Engineer: One arginine on a helix of our target, acylphosphatase, is surrounded by residues from the starting nanobody. What does it do there?

The target sequence is: MKRVRVKIFGRVQGVFFRYNTRKIAERLGVKGWIRNCEDGSVEAVFEGEDKAVDKIIKWCHKGPSLAKVEKVDVEEEIYRGEFKDFRIVY

The starting nanobody is: QVQLQESGGGLVQAGGSLRLSCAASGSTGYILTMGWYRQAPGKEREFVAGINLLGGTKYADSVKGRFTISRDNDTVYLQMNSLKPEDTAVYYCAADDDLFDLAPSSMAYWGQGTQVTVSS

The predicted pose of the binder on its target:
Amino acid sequence: MKRVRVKIFGRVQGVFFRYNTRKIAERLGVKGWIRNCEDGSVEAVFEGEDKAVDKIIKWCHKGPSLAKVEKVDVEEEIYRGEFKDFRIVY
Amino acid sequence: QVQLQESGGGLVQAGGSLRLSCAASGSTGYILTMGWYRQAPGKEREFVAGINLLGGTKYADSVKGRFTISRDNDTVYLQMNSLKPEDTAVYYCAADDDLFDLAPSSMAYWGQGTQVTVSS
């Protein structure tokens, strides 16, 4: 089990990034949240099994077909088990 | 421990159609991508078509416009139209836990294959 915070930079808003990330998270059993930031980036927190979290981070480096991901900052955090699902936050 | 079972192969005349099916069973929760591959006698196994969890599809150039991949949960289908003798091969279903990599060497699970023979 691990927890990460990611910040995704590039042309990453308005391209279905958050919707597709939730669909993948739900398939993998990854919990947490994802949001659009005012600076044009996307931020997320992922909690789950190590393999599942690693796979959703790999997804974040690619993104949906309309996205152009330029950089992904990944910060490992202490696992807390605090989420019941994966949500889009506004 | 994923098992893949293909069906739908057979003998067909050129210009005809076949529909292949592949059902995944077992521990399928990490399957994010499924695809079809083929191997003709004396040739290397090659990618034919793939589909991922998000509905993204990819086709080999040699089958574009003739073949259609679709997915219903953990079952994948390949509709093969306008078949040519060059399509004769053993067709394999494969599955993996990666969304994007469709290289044969990267696929984690394989079916036993089903023969497709296209006569002139």
């Amino acid at each position: 089990m691990k927890r990460v915070r990611v910040k995704i930079f590039g042309r990453v808003q308005g391209v279905f990034f958050r919707y597709n990330t939730r669909k993948i998270a739900e398939r993998l059993g990854v919990k947490g949240w994802i949001r659009n930031c005012e600076d044009g980036s996307v931020e997320a927190v992922f909690e789950g099994e190590d393999k599942a979290v690693d796979k959703i981070i790999k997804w974040c480096h690619k993104g949906p077909s309309l996205a152009k991901v330029e950089k992904v900052d990944v910060e490992e955090e202490i696992y807390r088990g605090e989420f019941k699902d994966f949500r889009i936050v506004y | 421990q994923v098992q893949l079972q293909e069906s739908g192969g057979g003998l067909v005349q050129a210009g005809g159609s076949l529909r292949l099916s592949c059902a995944a069973s077992g521990s399928t929760g990490y399957i994010l991508t499924m695809g079809w591959y083929r191997q003709a006698p004396g040739k290397e196994r090659e990618f034919v078509a793939g589909i991922n969890l998000l509905g993204g599809t990819k086709y080999a150039d040699s089958v574009k416009g003739r073949f259609t991949i679709s997915r219903d949960n953990d079952t994948v289908y390949l509709q093969m139209n306008s078949l040519k003798p060059e399509d004769t091969a053993v067709y394999y279903c494969a599955a993996d836990d990666d969304l994007f990599d469709l290289a044969p060497s990267s696929m984690a699970y394989w079916g036993q294959g089903t023969q497709v023979t296209v006569s002139s």

Analyst: That is Arg27, with both chains numbered sequentially rather than by an antibody scheme. It hydrogen-bonds to the backbone of the binder's CDR1 loop and forms a salt bridge with framework Asp74, though framework Arg71 puts a like charge nearby. Around it, the target offers hydrophobic Ile24, Leu28 and Trp59, several lysines and Glu49. Every structure and binding effect here is a computational prediction, with no experimental measurement behind it.

Engineer: With the starting design as the parent, what does Tyr30Gln + Asp97Asn + Leu99Tyr do?

Analyst: It ranks far worse. In the parent, CDR1 Tyr30 rests on the target's Leu28 and Ala52 and hydrogen-bonds to Glu49. In CDR3, Asp97 pairs with target Lys51 and Lys55, and Leu99 touches Ile24. The variant has no reliable pose, and losing the ring, the charge or the leucine's fit could each contribute.

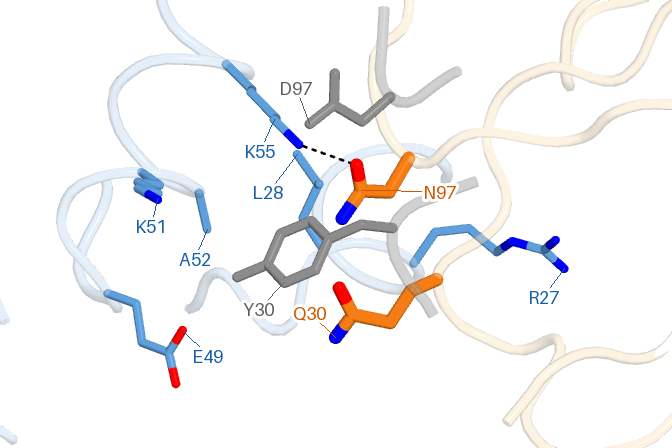
Tyr30Gln and Asp97Asn near target Leu28, Glu49, Lys51 and Lys55, with old side chains gray, new ones orange and target residues blue. Each close-up shows one of several predicted models, with close polar atoms joined by dashes; only those that persist from model to model count as bonds in the text.

Engineer: What about Gly29Trp?

Analyst: Predicted affinity falls. Gly29 in CDR1 bonds to target Arg27 through its backbone, and with tryptophan the binding arrangement becomes uncertain. The bulky ring may be hard to accommodate there.

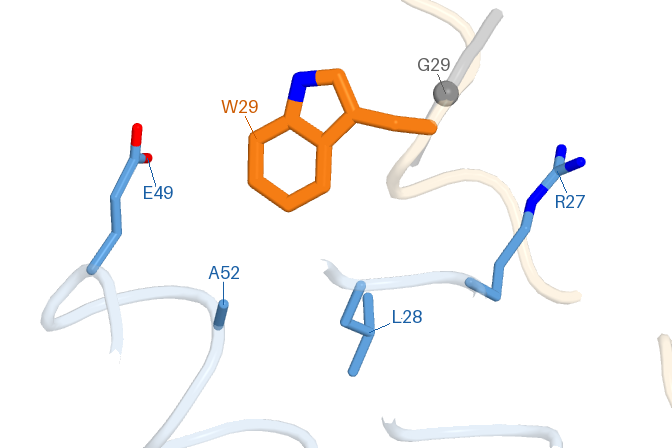
Gly29Trp beside target Arg27, Leu28 and Glu49.

Engineer: And Leu53Asn, in CDR2?

Analyst: That design is inferior by the score. Leu53 lies against the target's Ile24 and Arg27, while the asparagine variant cannot be placed with confidence. A small polar amide probably covers that hydrophobic surface poorly.

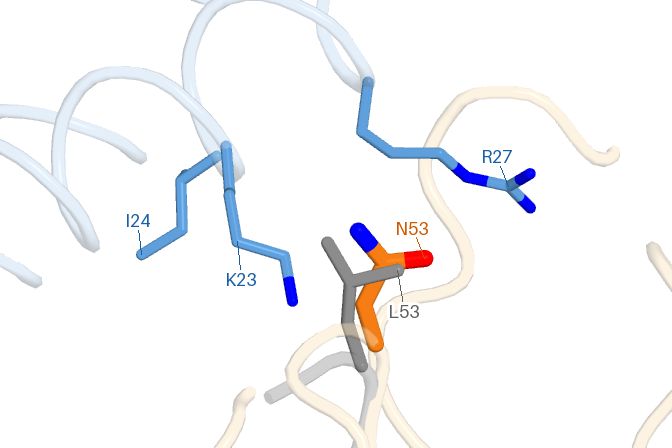
Leu53Asn near target Lys23, Ile24 and Arg27.

Engineer: How does Tyr30Arg fare?

Analyst: Far worse in rank, with no dependable pose. Arginine could in principle pair with target Glu49, but it gives up the ring on Leu28 and Ala52 and brings positive charge near Lys51 and Lys55. Either cost could explain the drop.

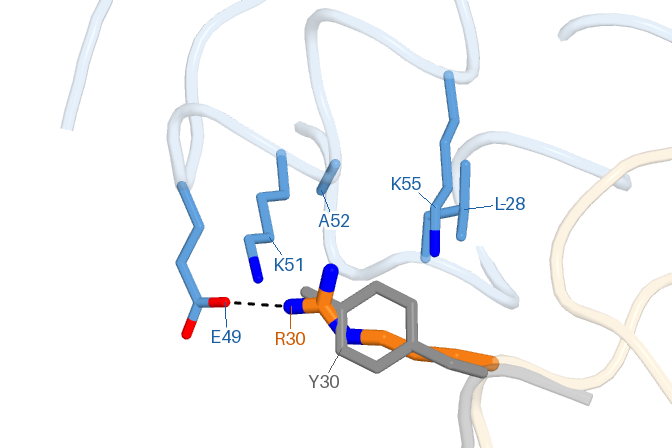
Tyr30Arg among target Leu28, Glu49, Lys51, Ala52 and Lys55.

Engineer: Suppose we take Tyr30Leu + Leu32Ile + Leu53Gly.

Analyst: Predicted affinity falls sharply. The parent's Tyr30 and Leu32 both contact target Leu28, and Leu53 covers Ile24. Removing the ring and the whole side chain at 53 plausibly thins that packing, but the pose is unresolved and the swaps cannot be separated.

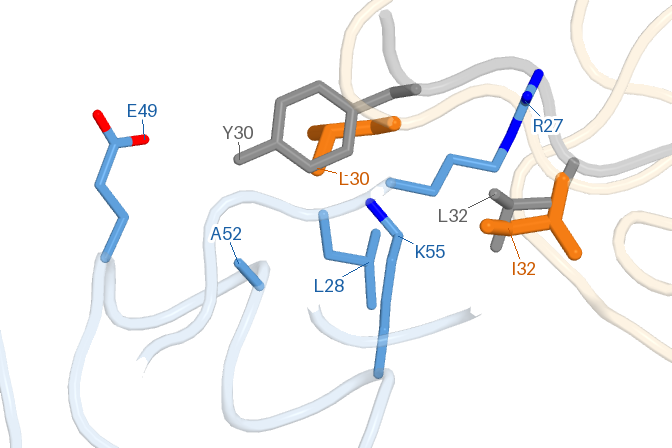
Tyr30Leu and Leu32Ile near target Arg27, Leu28 and Ala52.

Engineer: What happens with Leu53Ser + Leu54Ile + Asp97Ser?

Analyst: It ranks much worse. The parent's Leu54, in CDR2, nestles among target Asn20, Lys23, Ile24 and Trp59. This design reshapes that side chain, makes its neighbour polar and removes the charge facing Lys51 and Lys55. No trustworthy pose emerges to show which matters most.

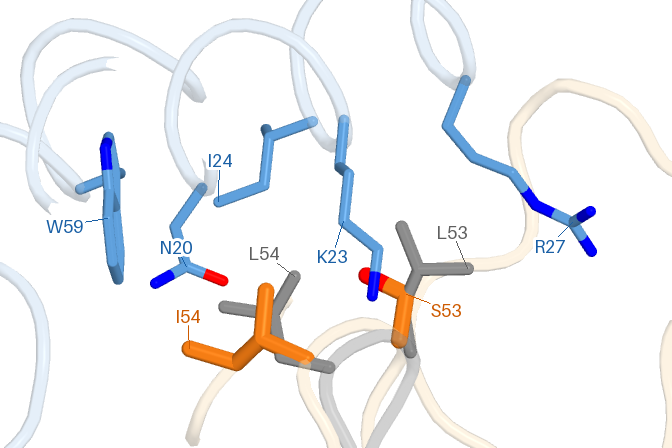
Leu54Ile and Leu53Ser near target Asn20, Lys23, Ile24, Arg27 and Trp59.

Engineer: And Asp98Pro, in CDR3?

Analyst: It is far inferior by the score. Asp98 forms a salt bridge with target Lys58, and the variant's placement is uncertain. Proline both removes the charge and restricts the backbone, so the loss may reflect loop shape as well as the missing bridge.

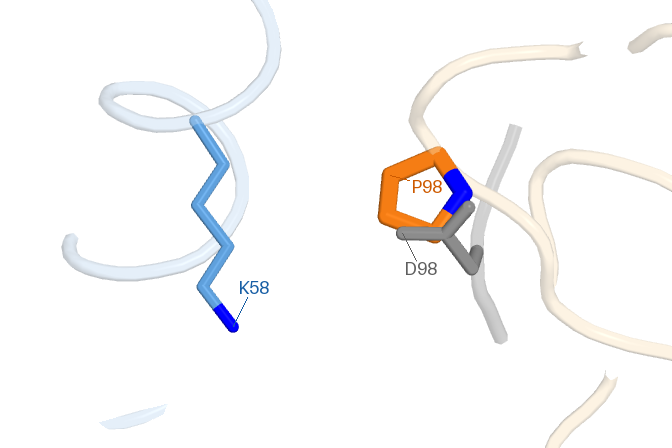
Asp98Pro beside target Lys58.

Engineer: How about Phe100Pro + Asp101Asn + Met107Phe, all in CDR3?

Analyst: Predicted affinity falls, and the pose is in doubt. Of these three parent residues, only Phe100 makes steady contact, against the target's Trp59 and Lys62. Losing its ring is a plausible cause, though the other swaps could disturb the loop indirectly.

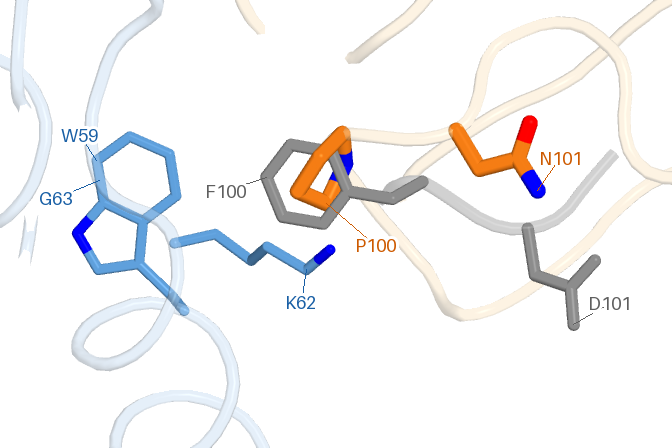
Phe100Pro and Asp101Asn near target Trp59, Lys62 and Gly63.

Engineer: What does Thr28Val + Tyr30Arg + Leu99Val give?

Analyst: A far worse rank, without a settled pose. Binder Thr28 bonds to target Arg27 through its backbone, which valine could also do, and Val99 has less reach toward Ile24 than leucine. Tyr30Arg is very costly alone, so this says little about either valine.

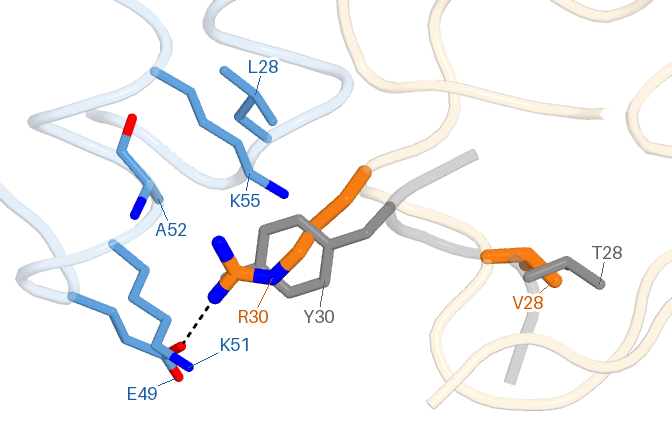
Tyr30Arg and Thr28Val near target Leu28, Glu49, Lys51 and Lys55.

Engineer: And Leu32Met + Leu54Arg + Phe100His?

Analyst: Predicted affinity falls steeply. The parent's Leu32 touches target Leu28, while Leu54 and Phe100 both contact Trp59. Putting a charge and a more polar ring beside that tryptophan may be unfavorable, but no convincing pose is available to check this.

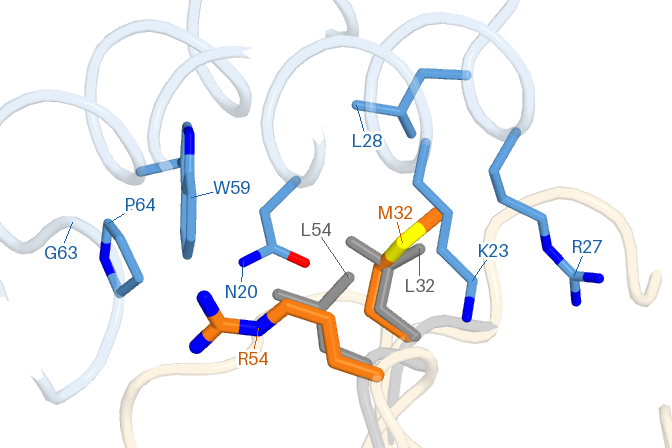
Leu54Arg and Leu32Met, laid onto the parent's pose, near target Asn20, Lys23, Leu28 and Trp59.

Engineer: What about Gly29Lys?

Analyst: Predicted affinity rises sharply. Lys29 keeps glycine's backbone bond to target Arg27 and adds a salt bridge with Glu49, packing against Leu28 and a hydrogen bond to Leu28's backbone. Unlike tryptophan, a slender chain with a charged tip seems able to lie along the leucine and reach the acid. This design becomes the parent.

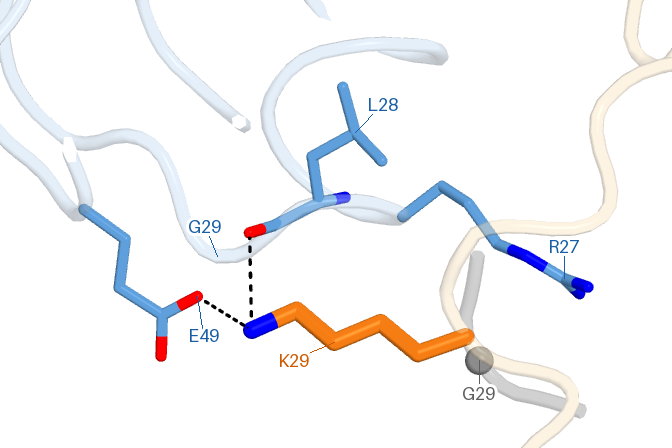
Gly29Lys with target Arg27, Leu28, Gly29 and Glu49.

Engineer: From there, what does Lys29Leu + Ile31Met + Leu54Gly do?

Analyst: It ranks far worse, and its pose is unreliable. Leucine cannot make Lys29's salt bridge with target Glu49, and glycine cannot fill Leu54's place by Ile24 and Trp59. Both are plausible costs. The parent's Ile31 bonds to Arg27 through its backbone, and methionine's effect there is unknown.

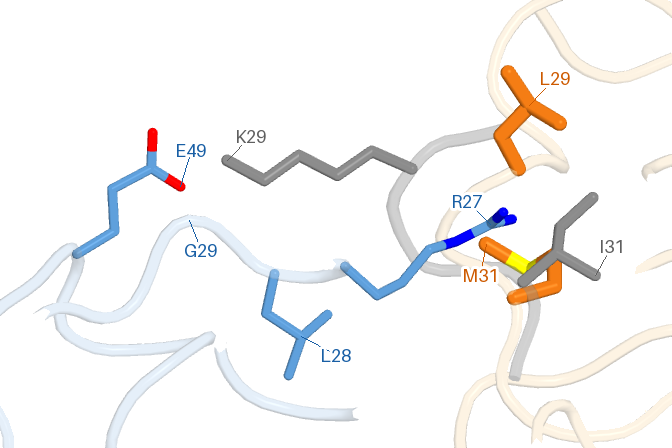
Lys29Leu and Ile31Met, laid onto the parent's pose, near target Arg27, Leu28 and Glu49.

Engineer: And Lys29Arg + Phe100Lys + Leu102Ala?

Analyst: By the score, it is much inferior. Arg29 keeps lysine's contacts except the hydrogen bond to target Leu28's backbone. Lys100 loses the ring's hold on target Trp59 and Lys62, and binder position 102 has no steady contact either way. The lost ring is a likely contributor, though it is not isolated.

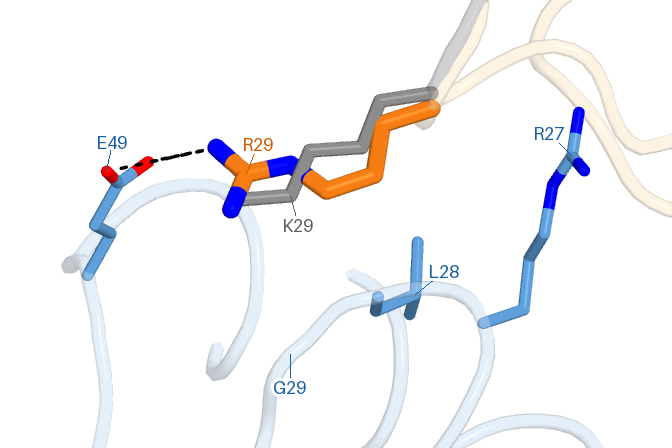
Lys29Arg beside target Arg27, Leu28 and Glu49.

Engineer: How does Tyr30Phe + Ile31Val + Leu53Ile compare?

Analyst: It ranks better and becomes the parent, with Lys29 retained. Phe30 gives up tyrosine's hydrogen bond to target Glu49, keeps contact with Leu28, Lys51 and Ala52, and also touches Lys55. Val31 preserves the backbone bond to Arg27, and Ile53 still meets Ile24 and Arg27. The hydroxyl appears dispensable, perhaps because Lys29 already engages Glu49, but the gain belongs to the swaps as a set.

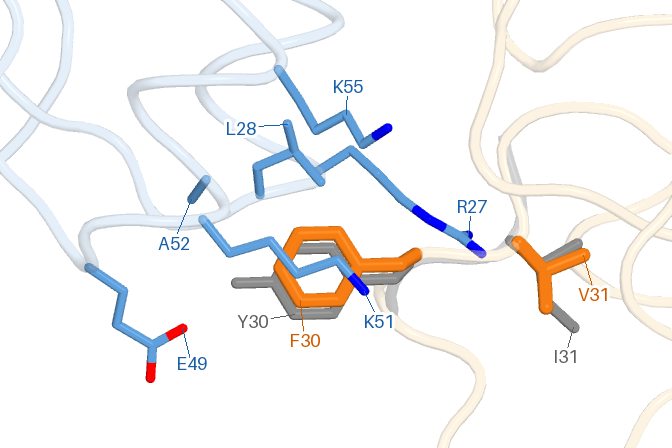
Tyr30Phe and Ile31Val near target Arg27, Leu28, Glu49, Lys51, Ala52 and Lys55.

Engineer: What does Ala108Lys do, in CDR3?

Analyst: Predicted affinity is essentially unchanged. Neither residue makes steady contact with the target. Binder Asp97 gains a backbone hydrogen bond to target Lys55, without a clear benefit, so the swap is not kept.

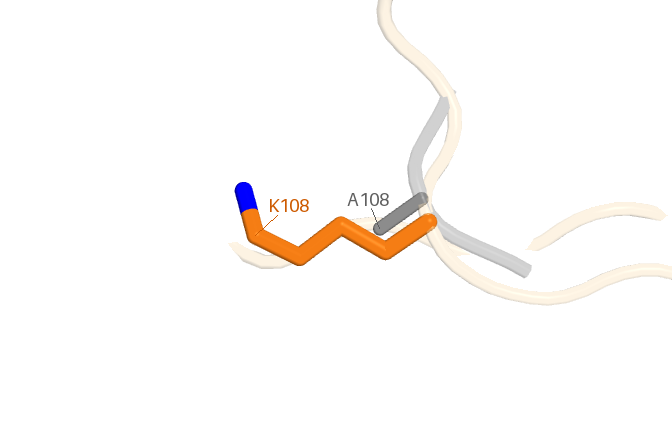
Ala108Lys, with no target residue close enough to be drawn.

Engineer: And Ile53Tyr?

Analyst: That ranks worse. Tyrosine still touches target Arg27 but loses Ile24, and binder Lys29 no longer packs against Leu28. The larger ring may fit poorly and shift the neighbouring loop. Together with the asparagine result, this suggests position 53 prefers a medium-sized aliphatic side chain.

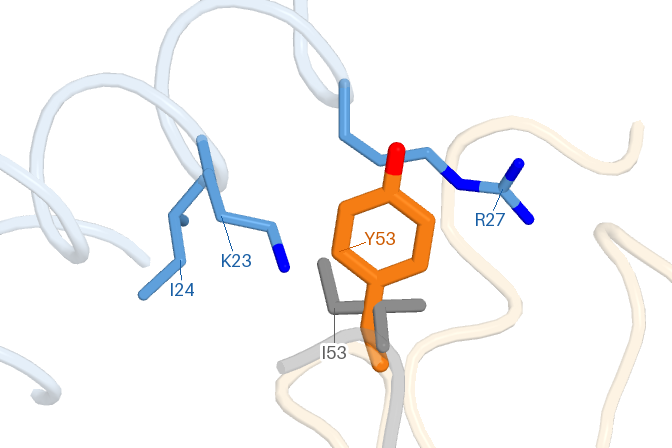
Ile53Tyr near target Lys23, Ile24 and Arg27.

Engineer: What about Asp97Glu + Asp98Ser + Leu99Phe?

Analyst: Predicted affinity falls a long way. Glu97 keeps the salt bridges to target Lys51 and Lys55, and Phe99 touches Ile24 and Trp59, as Leu99 does in this parent. Ser98, however, loses the bridge to Lys58. That echoes the proline result, although the two larger side chains could also contribute.

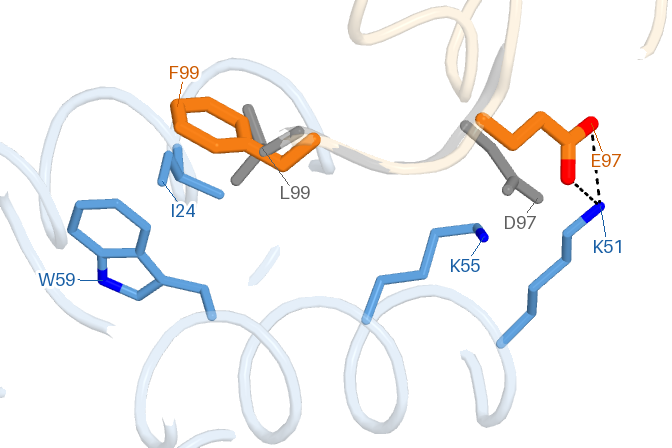
Asp97Glu and Leu99Phe near target Ile24, Lys51, Lys55 and Trp59.

Engineer: And Thr28Lys + Ile53Leu + Phe100Tyr?

Analyst: It is far inferior by the score. Binder Lys28 keeps the backbone bond to target Arg27, and Leu53 meets Ile24 and Arg27 as isoleucine does. Tyr100 stays on Trp59 and Lys62 and even adds a hydrogen bond to Gly63's backbone. These contacts do not explain the drop.

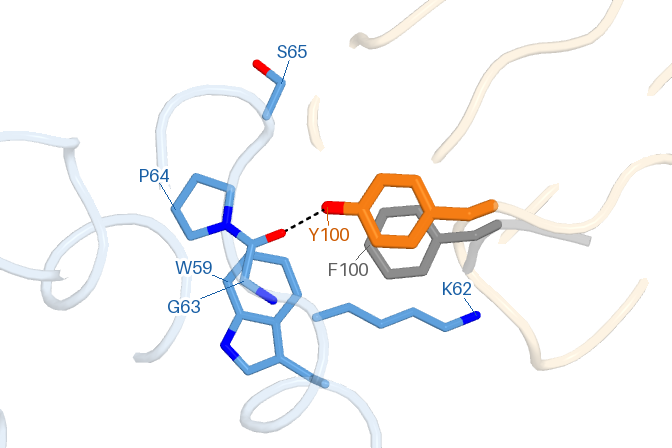
Phe100Tyr near target Trp59, Lys62 and Gly63.

Engineer: Which design is best overall?

Analyst: The one carrying Gly29Lys + Tyr30Phe + Ile31Val + Leu53Ile. It ranks far better than the start, and its interface is predicted with confidence.

Its sequence is: QVQLQESGGGLVQAGGSLRLSCAASGSTKFVLTMGWYRQAPGKEREFVAGINILGGTKYADSVKGRFTISRDNDTVYLQMNSLKPEDTAVYYCAADDDLFDLAPSSMAYWGQGTQVTVSS

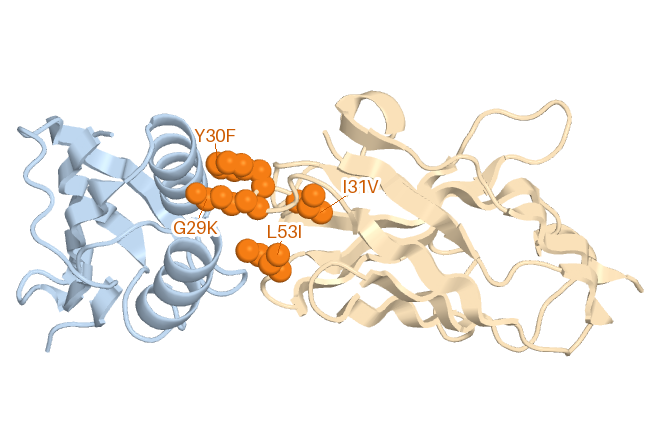
The whole final complex, with the target pale blue, the binder pale orange and side chains that differ from the start as orange spheres.

Engineer: So what does this target want from a binder?

Analyst: The predictions favor hydrophobic cover on its helices, bordered by matched charges. Target Arg27 is held by the backbone of binder positions 28, 29 and 31 and by Asp74. Lysine at 29, reaching across Leu28 to Glu49, gives the clearest gain from a single swap. The favored binder also has an aromatic ring at 30, aliphatic side chains at 53, 54 and 99 around target Ile24, and phenylalanine at 100 against Trp59 and Lys62. Aspartates at 97 and 98 answer target Lys51, Lys55 and Lys58.

The predictions argue against tryptophan at 29, arginine at 30, asparagine or tyrosine at 53, and proline at 98. Designs that strip the hydrophobic side chain from 54 or 100, or the charge from 97, also rank worse, though that evidence comes only from combined swaps.